# A minibinder against a 3-hydroxyacyl-ACP dehydratase

The starting design is a 63-residue minibinder that lays a strand and a helix against 3-hydroxyacyl-ACP dehydratase from Flavobacteriales. The structures and binding effects described here are computed, and none has been tested experimentally.

Target sequence: MKLLNDFYIILDSKSTENGISVMVKIDKNHSIFQGHFPNHPVTPGVCTMQIIKELSEKHFGKELMLKTARNVKFMAIINPEENEEVRFDLSFEPVEEGEISIKAMVLMDENPALKFGGNFKEI

Starting binder: RLRLDVEVSLDFSNYPDFEREFLYLLEFVDKAIIKKWEETGDEKEAEEAGKEAIKKFKERLKQ

A model of the two together, with the target as the first chain:
């Protein structure tokens, strides 16, 4: 399953000390929102995680699989009708051979929506 | 804008299909939060629904 250039597009990408900061635009008219939810468009948490994965895979040039999640914090609902542009701040730390710790902060303007910390394995 | 404070700490050491179960949890929490919010219009009730969904998910995994 690939969401890039279908569910979202990359508007801007910058390198940071330990990662990347990526601004994306979510397609508020995407058919996913017809069922999630008819009266309240909500970016599915599964889509947010897939974006984190795809941005990380693009950065490393490798396919990744989520191996563990230490925590996830839901701080706001991402309604693309209110905020089409969403920032993904990702930081990367090697853990061991073929395994990467990824921390993500997902923001609307400067307001956090989701915080994630977990490990991905290269595949 | 619906503001939340719903956090889950996970310890799924060596759990088969972790990615699939984690993605299921995320959707389960989304549905619980939005359903309660649509019913009540209350942020705290929606937040508590999300926390309860996490609790139910974790109890299911212990079986």
């Amino acid at each position: 399953m690939k969401l890039l250039n279908d569910f979202y597009i990359i508007l801007d990408s910058k390198s940071t000390e330990n990662g990347i900061s990526v601004m994306v635009k979510i397609d508020k008219n995407h058919s996913i929102f017809q069922g999630h939810f008819p009266n309240h468009p909500v970016t599915p948490g599964v889509c947010t995680m897939q974006i984190i994965k795809e941005l990380s895979e693009k950065h490393f040039g490798k396919e990744l699989m989520l191996k563990t999640a230490r925590n996830v914090k839901f701080m706001a609902i991402i309604n693309p009708e209110e905020n089409e542009e969403v920032r993904f701040d990702l930081s990367f730390e090697p853990v061991e051979e073929g395994e990467i710790s990824i921390k993500a902060m997902v923001l609307m303007d400067e307001n956090p929506a989701l915080k994630f910390g977990g490990n991905f394995k290269e595949i | 804008r619906l503001r939340l404070d719903v956090e889950v700490s996970l310890d799924f050491s060596n759990y088969p299909d972790f990615e699939r179960e984690f993605l299921y949890l995320l959707e389960f929490v989304d549905k619980a939060i939005i359903k309660k919010w649509e019913e009540t219009g209350d942020e705290k009730e929606a937040e508590e629904a999300g926390k309860e969904a996490i609790k139910k998910f974790k109890e299911r995994l212990k079986q």

The binder's strand and flanking loops make backbone hydrogen bonds along the target's Arg70 to Met75. Its first helix sets Phe22 and Leu26 against a hydrophobic surface that includes the target's Val46, Met49 and Val72. Each step mutates the template, meaning the best design so far.

## Step 1: L26W

L26W is predicted to cause a large loss of affinity. The binder's Leu26 sits mid-helix against the target's Gly45, Val46, Met49, Val72 and Phe74. With tryptophan, no reliable bound arrangement emerges, suggesting that the rigid indole is too bulky here.

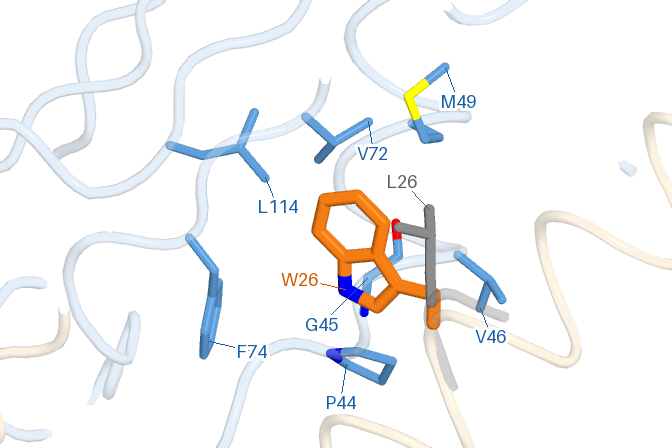
L26W near target Gly45, Val46, Met49, Val72 and Phe74, with the old side chain gray, the new one orange and target residues blue. Only one of the repeated predictions is pictured each time, with dashes for its possible hydrogen bonds; the description keeps to bonds found in a majority of the models.

## Step 2: L4I and L10P

With L4I and L10P, the binder is predicted to perform like the template. Both lie in loops flanking its strand. Ile4 retains the target's Phe74 and Met75 but loses Ile77. Pro10 lacks an amide hydrogen and gives up the backbone bond to target Arg70, although binder Ser9 gains one, perhaps compensating.

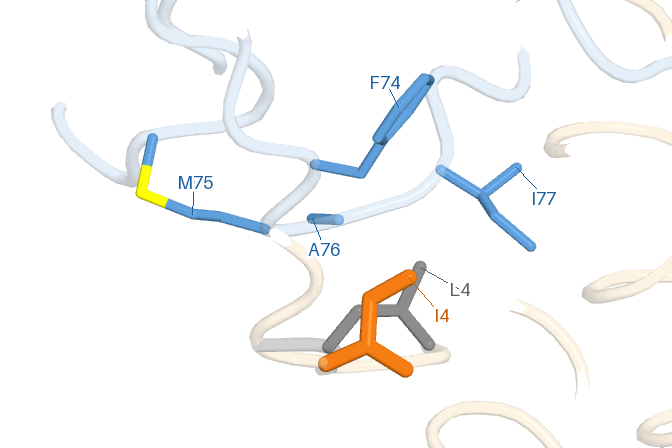
L4I beside target Phe74, Met75 and Ile77.

## Step 3: L4A

L4A ranks below the template in predicted binding. Alanine preserves the backbone hydrogen bond to the target's Met75 but loses leucine's packing against Phe74, Met75 and Ile77. A methyl group appears too short to cover this patch.

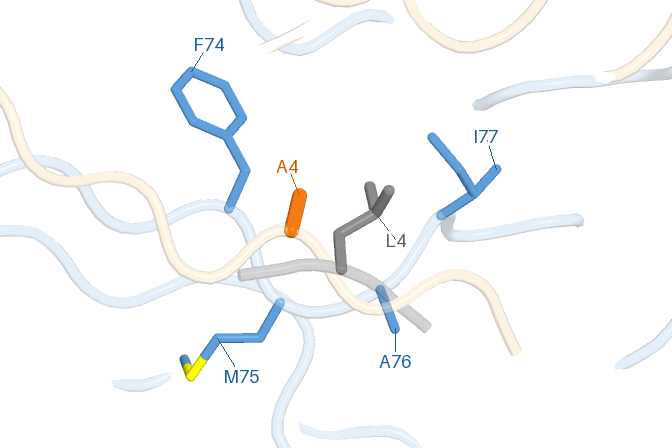
L4A beside target Phe74, Met75 and Ile77.

## Step 4: L4M, E19Y and L26M

With L4M, E19Y and L26M, the modelled complex seems just as tightly bound. Met4 adds contact with the target's Ala76, while Met26 loses Val46 and Met49. On the helix, Tyr19 still touches target Leu66 but forfeits glutamate's hydrogen bond to it and salt bridge to Lys53. Gains and losses may offset one another.

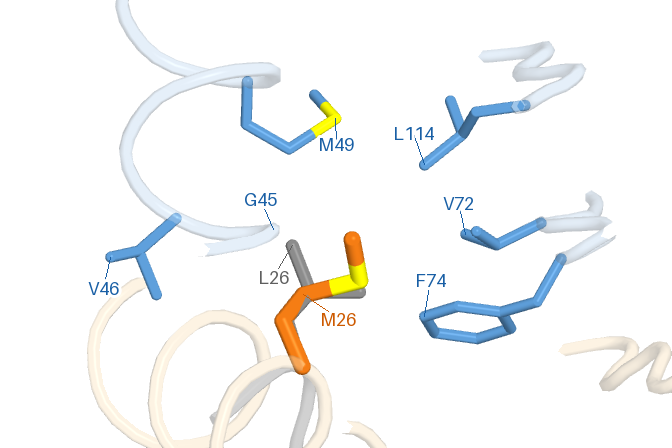
L26M among target Gly45, Val46, Met49, Val72 and Phe74.

## Step 5: R1E and L26K

R1E with L26K sharply weakens predicted binding. The binder's terminal Arg1 only grazes target Glu82, whereas Leu26 lies within the hydrophobic interface. The variant cannot be placed with confidence. Burying lysine's charge is the likelier cause, though neither mutation is tested alone.

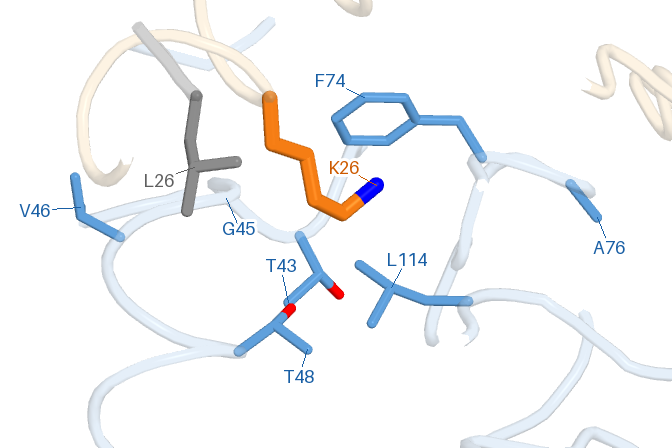
L26K near target Gly45, Val46 and Phe74.

## Step 6: L10I, F22M and E38K

The L10I, F22M and E38K variant has a lower estimated affinity than the template. Ile10 loses its backbone bond to the target's Arg70, and Lys38, late in the helix, loses the hydrogen bond to His40. Met22 misses target Met49 and Phe116, which the broader phenylalanine ring reaches. Any of these losses could contribute.

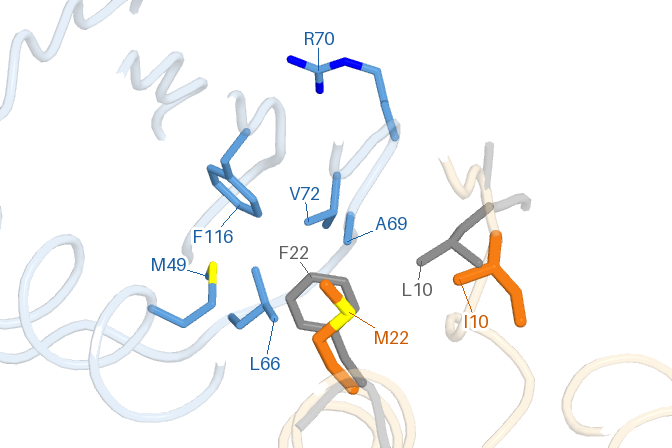
F22M and L10I near target Met49, Leu66, Ala69, Arg70 and Phe116.

## Step 7: E7R, I34R and W37F

E7R, I34R and W37F together are expected to reduce affinity greatly. In the template, Glu7 on the strand lies against target Lys73. On the helix, Ile34 meets target Phe37, Val42 and Ile77, and Trp37 meets His40. The variant has no dependable binding mode, possibly because one arginine faces a lysine and the other a nonpolar patch.

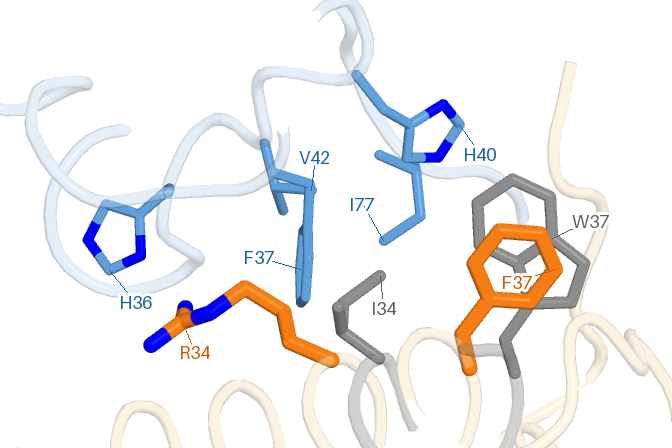
I34R and W37F near target Phe37, His40, Val42 and Ile77.

## Step 8: V8I, F18P and L26V

With V8I, F18P and L26V, the binder is predicted to outperform the template. Ile8 extends from the strand to reach the target's Phe74 as well as Val72. Pro18, early in the helix, surrenders phenylalanine's packing along target Leu66 to Ala69. Val26 loses Met49 and Val72, but binder Leu23 now meets Met49, and Asp30 and Ile33 meet Phe74.

Smaller side chains may let the helix settle differently, although no mutation can be credited individually. All three carry forward.

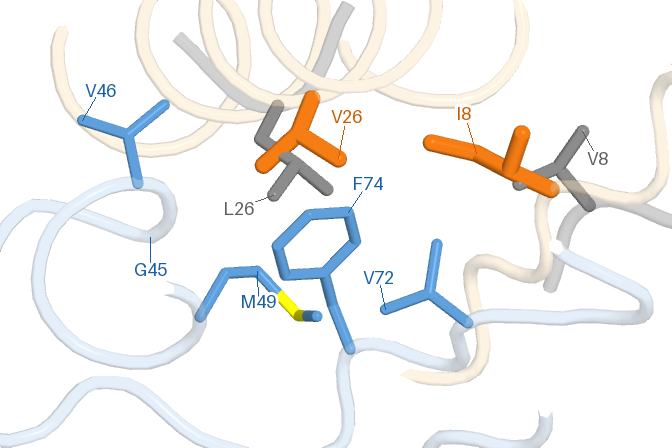
L26V and V8I near target Gly45, Val46, Val72 and Phe74.

## Step 9: V26I, E27I and E38S

V26I, E27I and E38S rank below the new template in predicted binding. Ile26 reaches the target's Val72 and neighboring Ile27 rests on Val46, but binder Ile8 and Leu23 lose Val72 and Met49, respectively. Ser38 drops glutamate's hydrogen bond, here to target Asn39. The added hydrophobic bulk may displace existing packing.

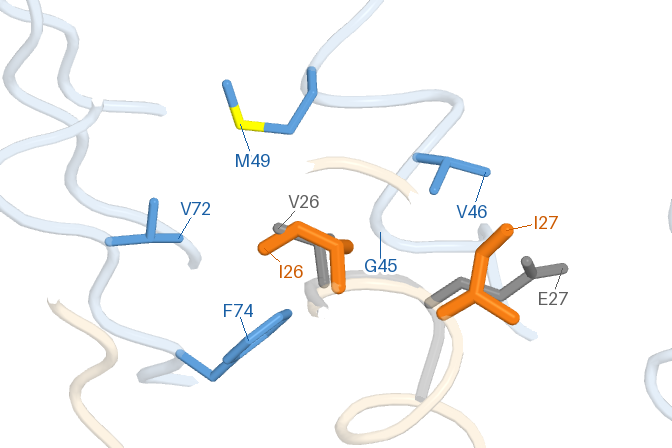
V26I and E27I near target Val46, Met49 and Val72.

## Step 10: R1S

With R1S, the modelled complex seems more tightly bound. Arg1 has no persistent target contact in this template, and serine only brushes target Glu82. The contacts do not explain the gain. R1S joins the template.

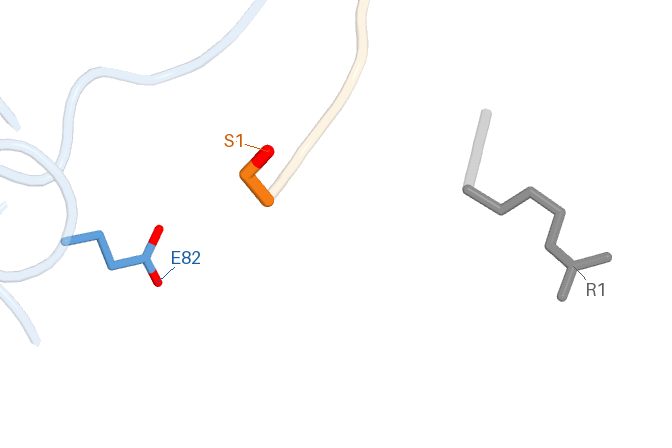
R1S near target Glu82, with the old binder laid onto the new pose.

## Step 11: E19L

E19L greatly weakens predicted binding. Leucine still touches the target's Leu66 but loses Met65, the salt bridge to Lys53 and the hydrogen bond to Leu66's backbone. The carboxylate appears valuable, though perhaps not indispensable: tyrosine is tolerated alongside other mutations in step 4.

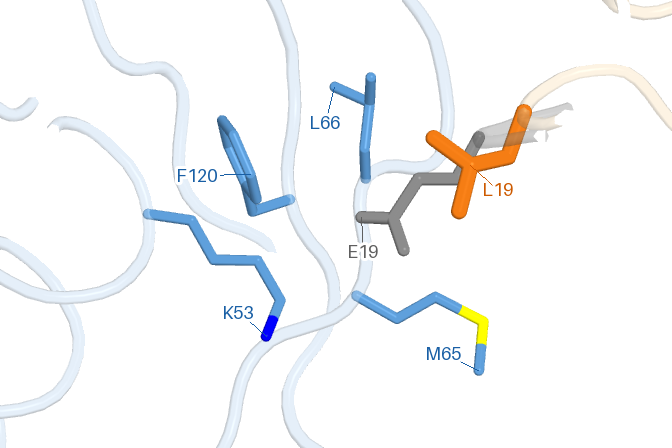
E19L beside target Lys53, Met65 and Leu66.

## Step 12: E27D and D30E

The E27D and D30E variant has a higher estimated affinity than the template. On the helix, Asp27 only skims the target's Val46, as glutamate does. The longer Glu30 keeps the hydrogen bond to target Gly45's backbone, adds one to His36, and contacts Pro44 and Phe74. That reach might help, but the mutations arrive together. Both carry forward.

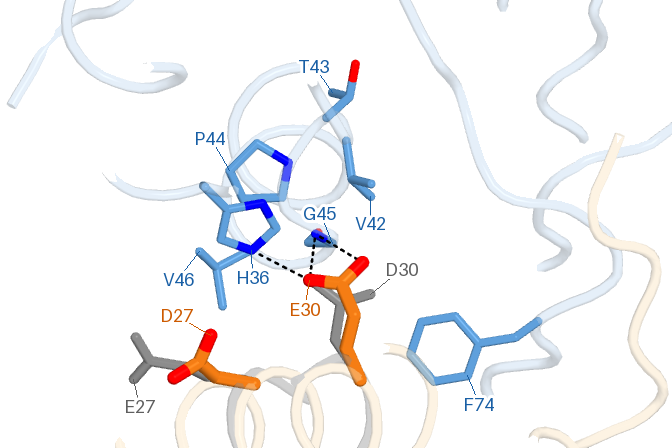
D30E and E27D near target His36, Pro44, Gly45, Val46 and Phe74.

## Step 13: I34L, W37Y and D42S

I34L, W37Y and D42S together bring a loss in predicted affinity. Leu34 trades the target's Val42 for Ile77, while the smaller Tyr37 loses tryptophan's hold on His40 and Ile77. Binder loop position 42 stays off the interface. Losing the indole's broad surface is a plausible cause, though it is not isolated.

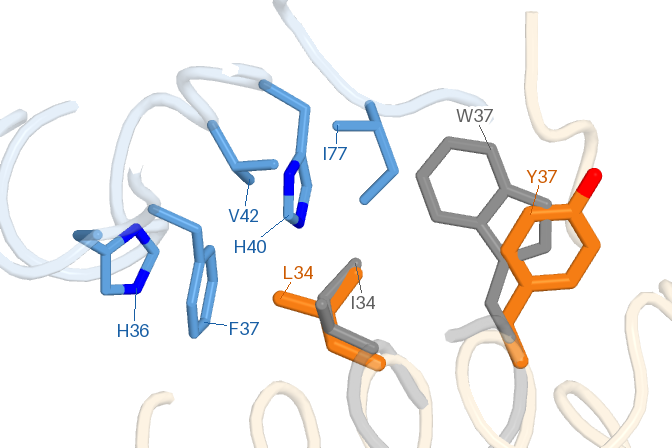
I34L and W37Y near target Phe37, His40, Val42 and Ile77.

## Step 14: E30D

With E30D, the binder is predicted to perform like the template. Aspartate loses the target's His36 and Pro44 but keeps Gly45 and Phe74, while binder Ile8 and Ile33 regain Phe74. Glutamate's reach therefore seems dispensable, and E27D may have contributed in step 12. The template retains Glu30.

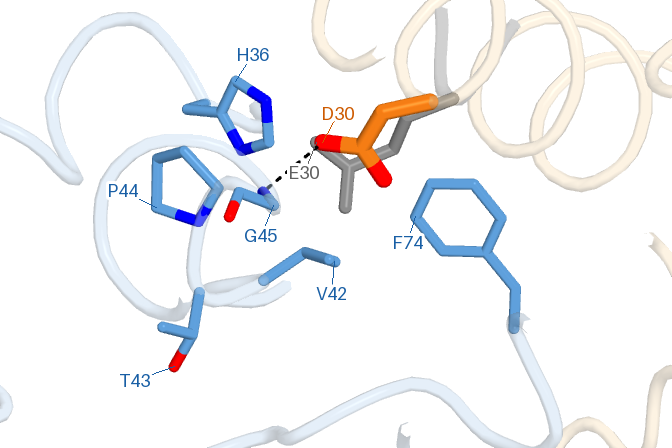
E30D near target His36, Pro44, Gly45 and Phe74.

## Step 15: L4E

L4E ranks below the template in predicted binding. Glutamate retains leucine's contacts with the target's Phe74 and Met75, including the backbone bond. The penalty may come from shielding a carboxylate from water on a nonpolar surface.

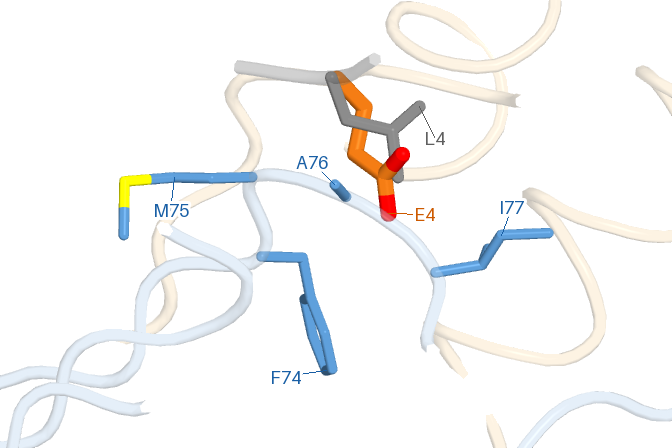
L4E beside target Phe74 and Met75.

## Step 16: L2M and Y15V

With L2M and Y15V, the modelled complex seems more loosely bound. Both sit in binder loops. Met2 preserves leucine's packing and backbone bond with target Ile77, and neither residue at 15 steadily contacts the target. Elsewhere, binder Glu7 loses a hydrogen bond to target Asn71, but the contacts offer no clear explanation.

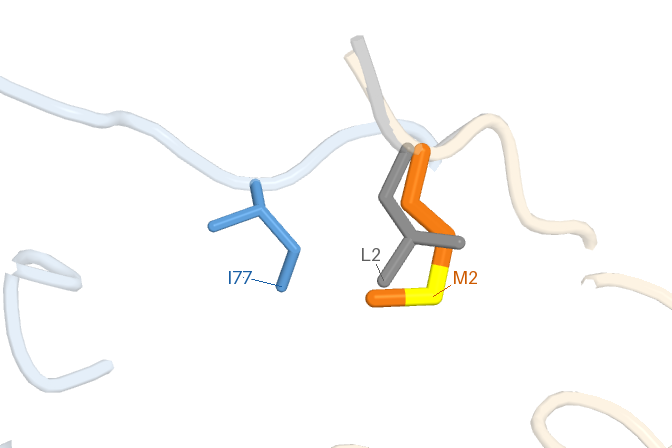
L2M beside target Ile77.

## The resulting design

The best design comes from step 12 and carries R1S, V8I, F18P, L26V, E27D and D30E. Its interface is modelled with confidence, and its predicted binding far exceeds that of the start.

Final binder: SLRLDVEISLDFSNYPDPEREFLYLVDFVEKAIIKKWEETGDEKEAEEAGKEAIKKFKERLKQ

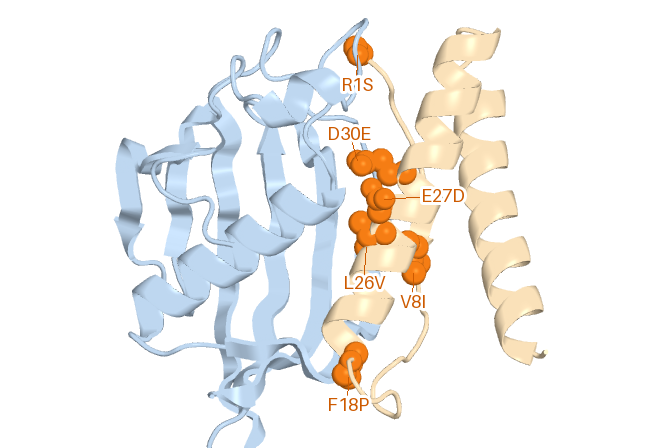
The final complex, with the target pale blue, the binder pale orange and side chains that differ from the start as orange spheres.

## What the target wants

The predictions favor backbone pairing through binder positions 2, 4, 6 and 8, with a sizable nonpolar side chain at 4. On the helix, they favor a modest hydrophobe at 26, valine in the best design, facing the target's Gly45, Val46 and Phe74. Binder Phe22, Ile34 and Trp37 appear worth keeping, although each is only tested in combination.

The favored polar anchors are binder Glu19, paired with target Lys53, and either acid at binder position 30, bonded to target Gly45. Serine is preferred to arginine at position 1, for unclear reasons.

The predictions argue against alanine or glutamate at binder position 4, leucine at 19 and tryptophan at 26. On weaker evidence, they also disfavor positive charge at 7, 26 and 34.